# Mutating a nanobody against a HIT family protein from Neisseriales, one variant at a time

Target, a HIT family protein from Neisseriales: MPIQADCPFCAIAAQAEHPAVMHQNEDWLCLPPLQQEAPGHTLLVSREHYASLQDAPAAIGAGLIGACQWLNRHFALALQSDGFNLLNANGDAAQQSVPHLHLHFLPRRIRDGINAWPKLPGTKNSIEPLPAKEA

Starting nanobody (residues numbered sequentially along the chain): QVQLQESGGGLVQAGGSLRLSCAASGTTSRKYYSGWYRQAPGKQREWVAGITSGGKTGYADFVKGRFTISRDNAKNTVFLQMNSLKPEDTAVYYCNRFSIYGDKVEFPWGKGTQVTVSS

Predicted starting complex, target first:
Amino acid sequence: MPIQADCPFCAIAAQAEHPAVMHQNEDWLCLPPLQQEAPGHTLLVSREHYASLQDAPAAIGAGLIGACQWLNRHFALALQSDGFNLLNANGDAAQQSVPHLHLHFLPRRIRDGINAWPKLPGTKNSIEPLPAKEA
Amino acid sequence: QVQLQESGGGLVQAGGSLRLSCAASGTTSRKYYSGWYRQAPGKQREWVAGITSGGKTGYADFVKGRFTISRDNAKNTVFLQMNSLKPEDTAVYYCNRFSIYGDKVEFPWGKGTQVTVSS
């Protein structure tokens, strides 16, 4: 079928015992990325194909939280981590490269050299009010 | 960029064995996940077995104990050893890879090889 044939995450998600999967629940798979950015860098991938977070039903949210909690406990033991970042790109402006809902779990340690926050040159972060909708 | 070609399919009697090969050509990453899938007429494609860059393997329940996936990095080839074949194993078998080359995600499929198991 076209979606499974064209999407690498669908291909992995169709495989309940895929060897890369570290953890899974009804709605989510946890697996290492092919290119790790830091120790413990893990992907959380939705089992069903949704193009982005906006397209996903709220019902899969509990599974995402559960998977994050599992990964946090796992890396606290395995890496002595203390906290994590959860990063998710939705749409082209956010540089989403694979149109299948996934998030990056990044376990953190004090002074690990990683800066996960964006920096804007010479400006404060501000958000312009949305324009009023014209009729 | 990456092209995959399956071989080793054919006709075999129930209880027999076949070994499928999936050879890759073109520019490839050494870090990839690879898998075997099968598709019987009128059915959806289903996963059979997978192998990671480090050689960790996984199998669908319906083939556990009968099939073995392996890889030979020097030949850039992934294999599926199929033993104790049953008529329900009859299908077209496909291989794929999931890799990243540069910043580009690559997930090619092979053209498939027919496996037919007679009773």
């Amino acid at each position: 079928m076209p979606i499974q044939a064209d999407c690498p995450f669908c291909a992995i998600a169709a495989q309940a015992e895929h060897p890369a999967v570290m953890h899974q629940n009804e709605d989510w798979l946890c697996l290492p990325p092919l290119q790790q950015e830091a120790p413990g860098h893990t992907l959380l991938v939705s089992r069903e194909h949704y193009a982005s977070l906006q397209d996903a039903p709220a019902a899969i949210g509990a599974g995402l939280i559960g998977a994050c909690q599992w990964l946090n406990r796992h890396f606290a033991l395995a890496l002595q981590s203390d906290g994590f970042n959860l990063l998710n790109a939705n749409g082209d402006a956010a540089q989403q490269s694979v149109p299948h809902l996934h998030l990056h779990f990044l376990p953190r340690r004090i002074r690990d050299g990683i800066n996960a926050w964006p920096k804007l040159p010479g400006t404060k972060n501000s958000i312009e009010p949305l324009p009023a909708k014209e009729a | 960029q990456v092209q995959l070609q399956e071989s080793g399919g054919g006709l075999v009697q129930a209880g027999g064995s076949l070994r499928l090969s999936c050879a890759a050509s073109g520019t490839t990453s050494r870090k990839y996940y690879s898998g075997w899938y099968r598709q019987a007429p009128g059915k959806q494609r289903e996963w059979v077995a997978g192998i990671t860059s480090g050689g960790k393997t996984g199998y669908a329940d319906f083939v556990k104990g009968r099939f073995t996936i392996s890889r030979d990095n020097a030949k850039n080839t992934v294999f599926l050893q199929m033993n104790s074949l049953k008529p329900e194993d009859t299908a077209v078998y496909y291989c794929n890879r999931f890799s990243i080359y540069g910043d580009k995600v690559e997930f090619p499929w092979g053209k498939g090889t027919q496996v037919t198991v007679s009773s």

Every structure and every binding outcome below was computed; nothing here was measured in an assay.

## Thr57Val + Phe107Tyr

If you made Thr57Val and Phe107Tyr together in this binder, predicted binding to the target went down. The starting nanobody stayed the best design so far. Thr57, in CDR2, had only grazed the target's Pro19. Phe107, in CDR3, had packed against the target's Asp6, Cys7 and Pro8. The model gave no trustworthy placement for either new side chain, so there were no new contacts to compare. Tyrosine adds a polar hydroxyl to a ring that had been resting partly on Cys7 and Pro8, which may have suited that spot less well, but the two mutations were not separated.

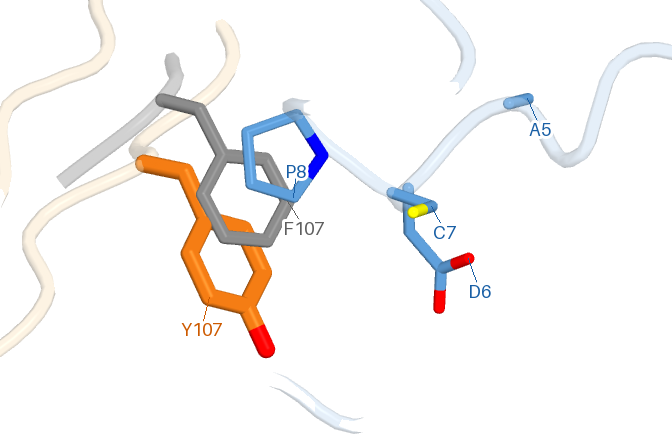
Close-up of Phe107Tyr near the target's Asp6, Cys7 and Pro8, with the old side chain in gray, the new one in orange and the target's residues in blue. Each close-up shows one of several predicted models, with close polar atoms joined by dashes; the description keeps to bonds found in a majority of the models.

## Tyr32Val

With Tyr32Val in place, the target was predicted to be engaged worse than by the best design so far, so Tyr32 was kept. This CDR1 residue had made only slight contact with the target's Leu34. Valine is much smaller and has no aromatic ring, so it may have given up what little contact there was. That is a tentative reading, because the valine's position was not predicted with confidence and the original contact was too small to explain much.

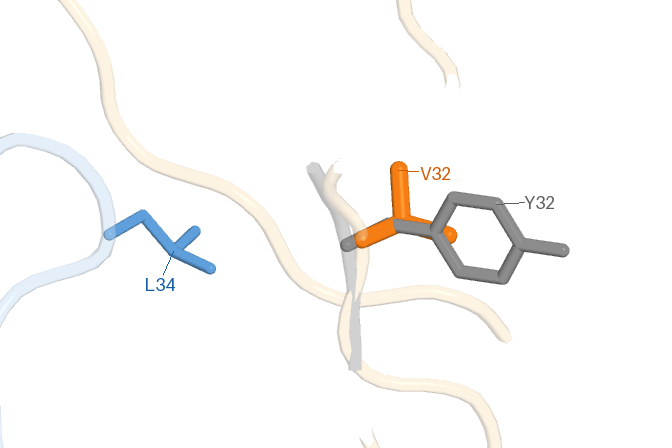
Close-up of Tyr32Val beside the target's Leu34, with the variant laid onto the earlier design's pose.

## Lys56Gly + Gly58Phe + Phe107Leu

It was Lys56Gly, Gly58Phe and Phe107Leu whose joint consequences were computed here: predicted binding worsened, and none of the three was carried forward. In CDR2, Lys56 had packed on the target's Pro19, and its side chain had hydrogen-bonded to that residue's backbone. Glycine has no side chain with which to do either. Gly58 had lightly touched Glu17 and Pro19 of the target, and Phe107 still sat on Asp6, Cys7 and Pro8. Losing the lysine side chain is a plausible part of the cost, but the three mutations came together and none of the new residues was placed reliably.

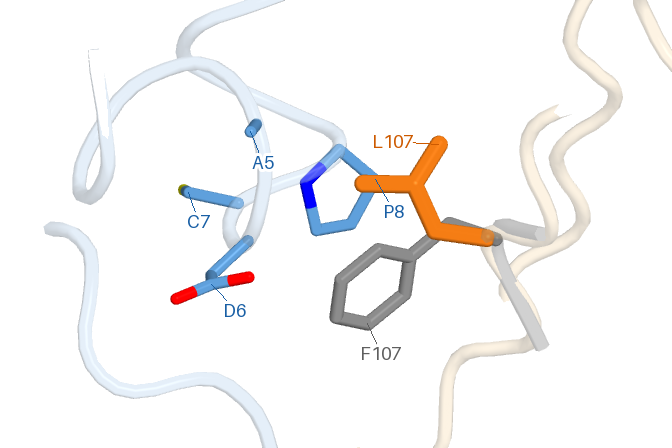
Close-up of Phe107Leu near the target's Asp6, Cys7 and Pro8, with the variant laid onto the earlier design's pose.

## Phe98Trp

Binding to the target was what was assessed for the Phe98Trp variant, and it was predicted to bind more strongly than the best design so far. It became the new best. Phe98, in CDR3, had packed on the target's Pro8, Phe9, Ile12 and Leu34. Trp98 kept Ile12 and added Gln15, His18 and Leu31, while the whole pose shifted. The binder's Ser34 gained a backbone hydrogen bond to the target's His18, and its Tyr101 now packed on Leu34 and Gln35. In exchange, Lys56 lost its hydrogen bond to Pro19, Ile100 its packing on Leu34, and Phe107 its contact with Asp6. Tryptophan's larger aromatic surface may have helped it reach this different set of residues.

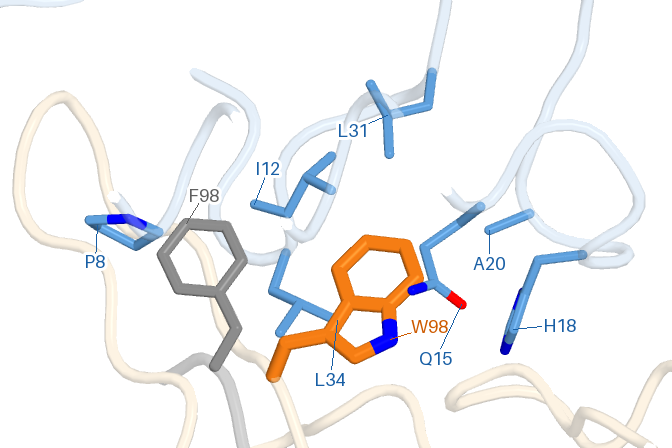
Close-up of Phe98Trp among the target's Ile12, Gln15, His18, Leu31 and Leu34.

## Thr52Leu

For the Thr52Leu variant, predicted affinity for the target fell far below that of the best design so far, which kept its threonine. Thr52 is in CDR2, where it had packed on the target's Pro19 and Ala20. Leucine is greasier, which might seem to suit those two residues, but it is also bulkier. A lack of room is one possible explanation. The model did not settle on a pose for Leu52 that could confirm it.

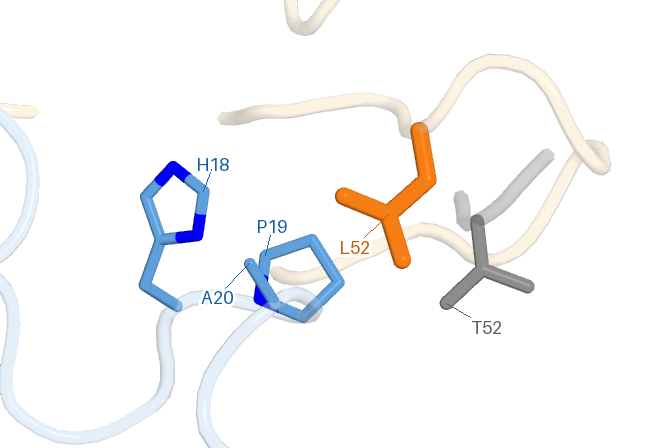
Close-up of Thr52Leu near the target's His18, Pro19 and Ala20.

## Tyr33Met + Trp98Phe + Asp103Phe

If you made Tyr33Met, Trp98Phe and Asp103Phe together, predicted binding went down by a large margin, and the best design so far was unchanged. Tyr33, in CDR1, had packed on the target's His18, Ala20 and Leu34, with its side chain hydrogen-bonded to the backbone of Pro32. Trp98 had covered Ile12, Gln15, His18 and Leu31. Asp103, in CDR3, had hydrogen-bonded to the target's Ser97, His102 and His104. Methionine and phenylalanine cannot replace the side-chain hydrogen bonds of Tyr33 and Asp103, which may have contributed. This variant alone could not say which change mattered most, and none of the new side chains was confidently placed.

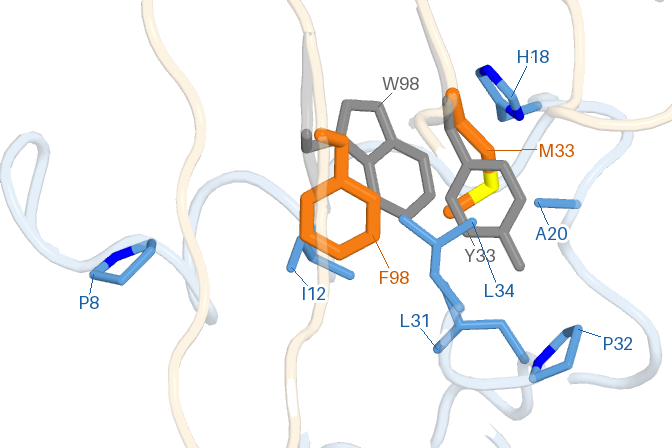
Close-up of Trp98Phe and Tyr33Met near the target's Ile12, His18, Ala20 and Leu34, with the variant laid onto the earlier design's pose.

## Val105Tyr

With Val105Tyr in place, the target was predicted to be engaged worse than by the best design so far, so Val105 remained. In CDR3, Val105 had packed on the target's Pro8 and Phe9. Tyr105 packed instead on Leu34, Ser97 and Val98, and the pose shifted. Trp98 picked up Pro8, Phe9 and Leu34, but Tyr33 and Ser34 of the binder lost their contacts with the target's His18, and Tyr37 no longer packed on Gln15. The likeliest reading is that the larger ring, in this background, cost the binder contacts elsewhere that its new ones did not repay.

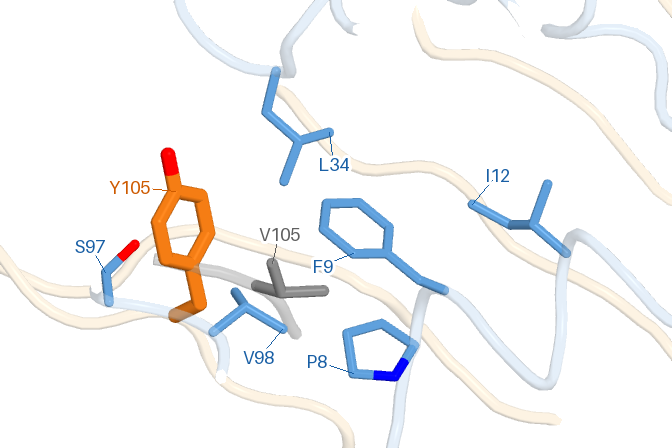
Close-up of Val105Tyr near the target's Pro8, Phe9, Leu34, Ser97 and Val98.

## Tyr33Met + Asp103Phe

It was the pair Tyr33Met and Asp103Phe whose consequences were computed next: predicted binding worsened greatly, and neither mutation was kept. Trp98 stayed in place this time, so changing it was not necessary for a large loss. Tyr33 still had its packing on the target's His18, Ala20 and Leu34 and its hydrogen bond to the backbone of Pro32, while Asp103 had its hydrogen bonds to Ser97, His102 and His104. Replacing both polar side chains with nonpolar ones probably removed those bonds, though neither replacement had a reliable pose.

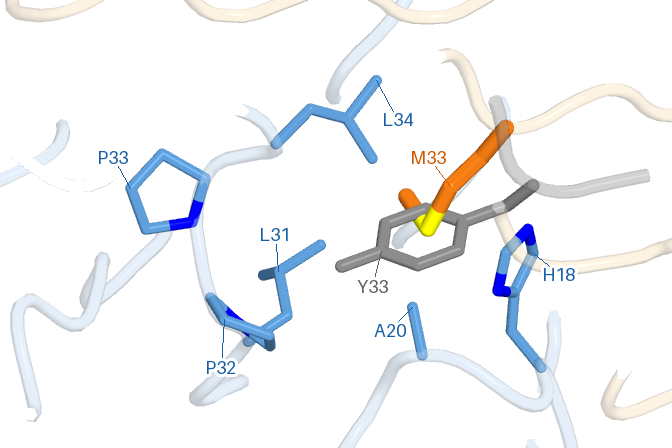
Close-up of Tyr33Met near the target's His18, Ala20, Pro32 and Leu34.

## Asp103Phe

Binding was assessed for Asp103Phe on its own, and this variant was predicted to bind far less strongly than the best design so far. Asp103 was retained. Its side chain had hydrogen-bonded to the target's Ser97, His102 and His104, and its backbone also bonded to Ser97. Phenylalanine's side chain can form no such bonds, and it puts a bulky nonpolar ring among polar neighbors. That fits the large predicted loss here and in both earlier variants carrying this mutation, although Phe103 itself could not be placed with confidence.

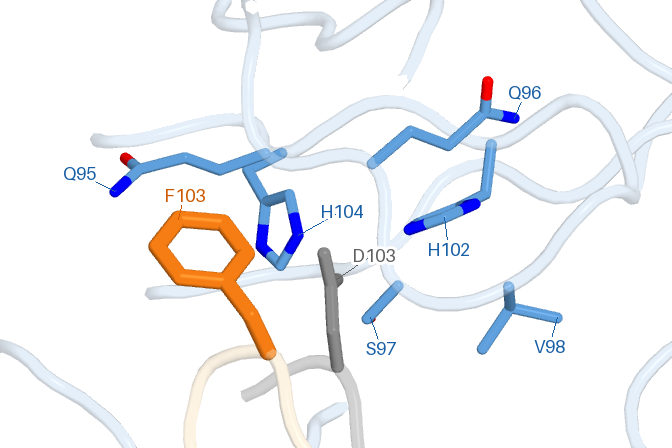
Close-up of Asp103Phe near the target's Ser97, His102 and His104.

## Tyr33Met + Trp98Phe + Val105Tyr

For the variant combining Tyr33Met, Trp98Phe and Val105Tyr, predicted affinity for the target rose far above that of the best design so far. It became the new best, with Asp103 intact. Met33 packed on the target's Ile12, Ala20 and Leu34, giving up Tyr33's hydrogen bond. Phe98 packed on Pro8, Phe9, Leu34 and Val98, and Tyr105 on Pro8, Val98 and Pro99. The pose shifted again: the binder's Ser34 lost its bond to His18 and Tyr37 its contacts with Gln15, while Lys31 now packed on Gln35. The gain may reflect three side chains covering a largely nonpolar surface together. Val105Tyr had lost when made alone beside Trp98, so the credit belongs to the combination.

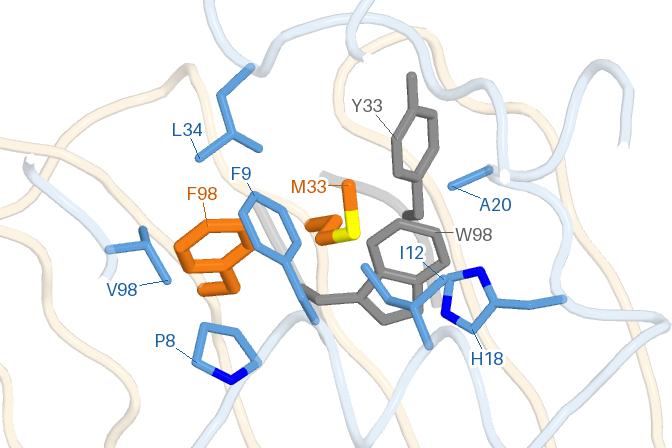
Close-up of Trp98Phe and Tyr33Met near the target's Pro8, Phe9, Ile12, Ala20, Leu34 and Val98.

## Phe107Met

If you made Phe107Met in this binder, predicted binding to the target went down, and Phe107 stayed. In the new pose, Phe107 had packed on the target's Asp6, Cys7, Pro8 and Ala11. Met107 kept the first three but lost Ala11. Methionine is nonpolar too, so the loss suggests that the flat aromatic ring filled this spot better than a flexible chain.

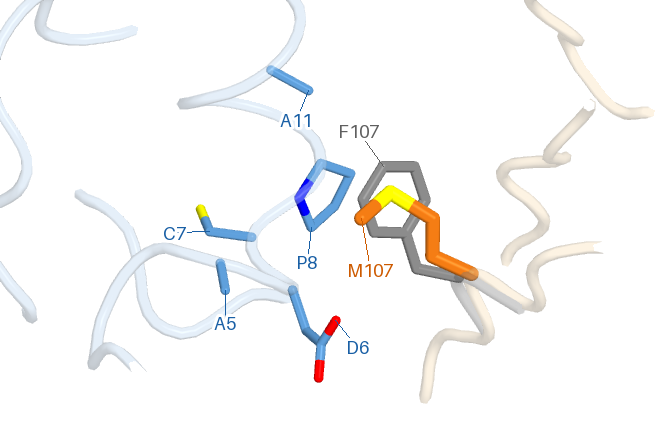
Close-up of Phe107Met near the target's Asp6, Cys7, Pro8 and Ala11.

## Thr57Ser + Tyr101Arg

With Thr57Ser and Tyr101Arg in place, the target was predicted to be engaged better than by the best design so far, and both mutations were carried forward. The contacts do not explain why. Residue 57 touched the target's Pro19 only lightly, as threonine and as serine alike, and residue 101 in CDR3 had no lasting contact with the target before or after. Nor can the gain be assigned to one of the two.

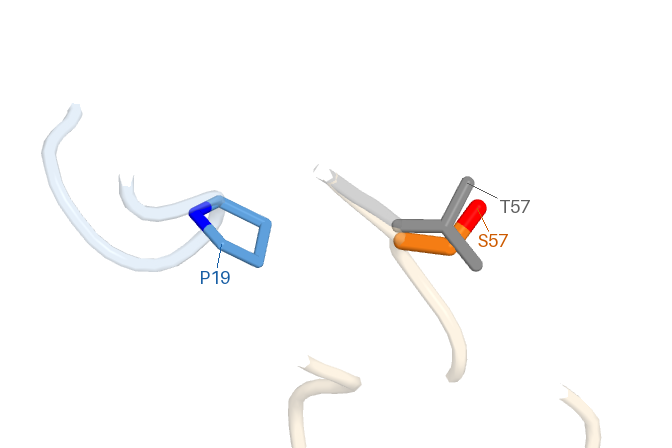
Close-up of Thr57Ser beside the target's Pro19.

## Lys31His

It was Lys31His whose consequences were computed here: predicted binding improved, and His31 joined the best design so far. Lys31, in CDR1, had packed on the target's Gln35, and His31 did the same. Gln35 is neutral and offers lysine no opposite charge, so a shorter, aromatic side chain may simply have suited it better. A backbone-to-backbone hydrogen bond also appeared between the binder's Tyr105 and the target's Ser97, though its link to this mutation is unclear.

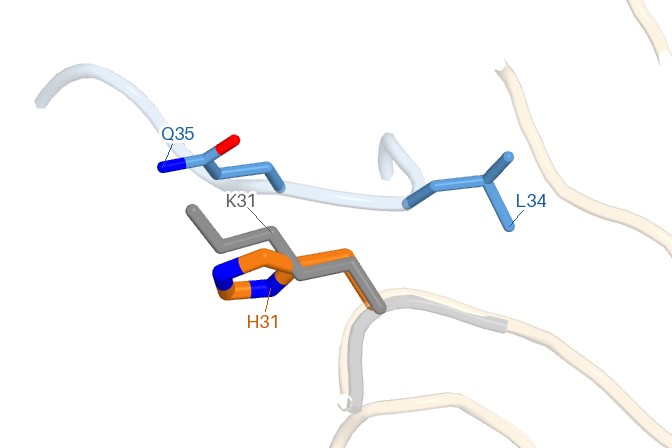
Close-up of Lys31His near the target's Gln35.

## Gly58Pro + Phe107Trp

Binding was assessed for Gly58Pro and Phe107Trp together, and the variant was predicted to bind far less strongly than the best design so far. Neither was kept. Locally, both looked respectable: Pro58 packed on the target's His18 and Pro19, and Trp107 kept all of Phe107's contacts while adding a side-chain hydrogen bond to the backbone of Asp6. Elsewhere, Met33 exchanged Ala20 and Leu34 for Ile12, and Trp47 lost His18. Proline's rigidity or tryptophan's bulk may have disturbed the fit, but the pair was never split.

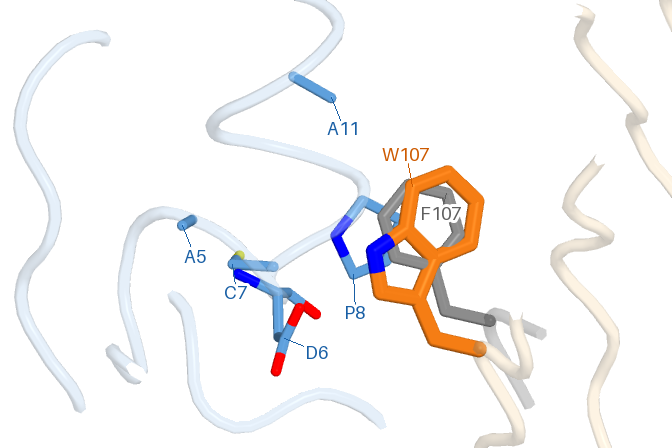
Close-up of Phe107Trp near the target's Asp6, Cys7, Pro8 and Ala11.

## Ser53Thr

For the Ser53Thr variant, predicted affinity stayed about level with that of the best design so far, so Ser53 was left in place. In CDR2, Ser53 had packed on the target's Leu34 and hydrogen-bonded through its side chain to that residue's backbone. Thr53 did both as well. Both residues carry a hydroxyl, which probably accounts for the similar result.

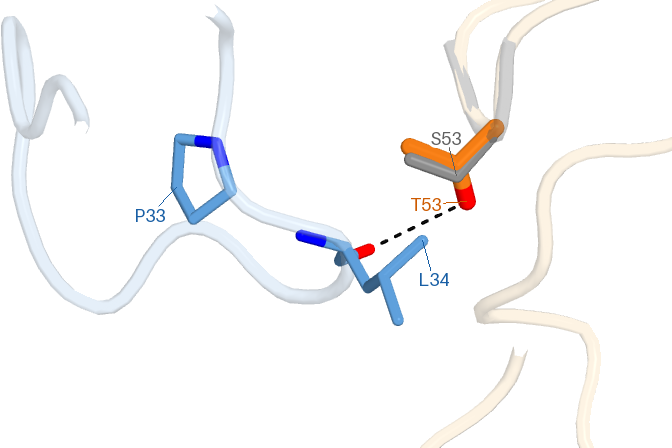
Close-up of Ser53Thr near the target's Leu34.

## The final design

The overall best was the design carrying Lys31His, Tyr33Met, Thr57Ser, Tyr101Arg and Val105Tyr, predicted to bind far better than the starting nanobody: QVQLQESGGGLVQAGGSLRLSCAASGTTSRHYMSGWYRQAPGKQREWVAGITSGGKSGYADFVKGRFTISRDNAKNTVFLQMNSLKPEDTAVYYCNRFSIRGDKYEFPWGKGTQVTVSS

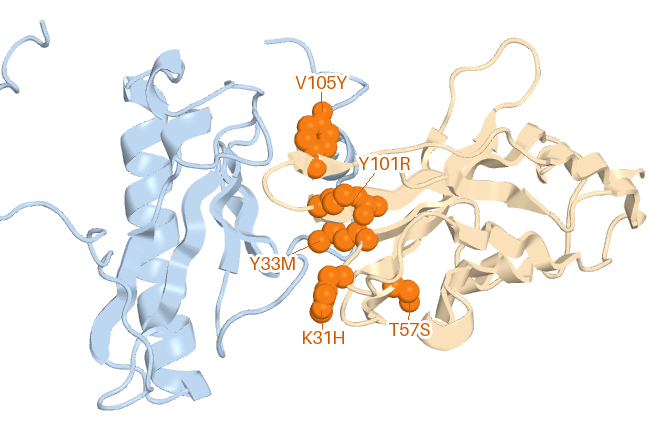
The whole final complex, with the target in pale blue, the binder in pale orange and the side chains that differ from the start as orange spheres.

## What this target wants from a binder

The predictions favor a mostly nonpolar CDR3 surface against the target's Pro8, Phe9, Leu34, Val98 and Pro99. Phe98 and Tyr105 supply it, with Met33 from CDR1 on Ala20 and Leu34. These three should be treated as a set: Trp98 beat Phe98 in the starting background, and Tyr105 lost beside Trp98.

Position 107 favors phenylalanine, against Asp6, Cys7, Pro8 and Ala11. Methionine lost on its own; tyrosine, leucine and tryptophan lost only in company, so the case against them is weaker.

Along Pro19 and Ala20, keep Thr52 and avoid leucine there. Lys56 is worth keeping, though its loss was tested only alongside other changes. At position 53, a small side chain with a hydroxyl is enough to reach Leu34's backbone. Histidine is favored over lysine beside Gln35.

Keep Asp103 and avoid phenylalanine there. That test predates the final pose, in which Asp103 packs on Gln95, so the original hydrogen bonds may not be the whole reason to keep it.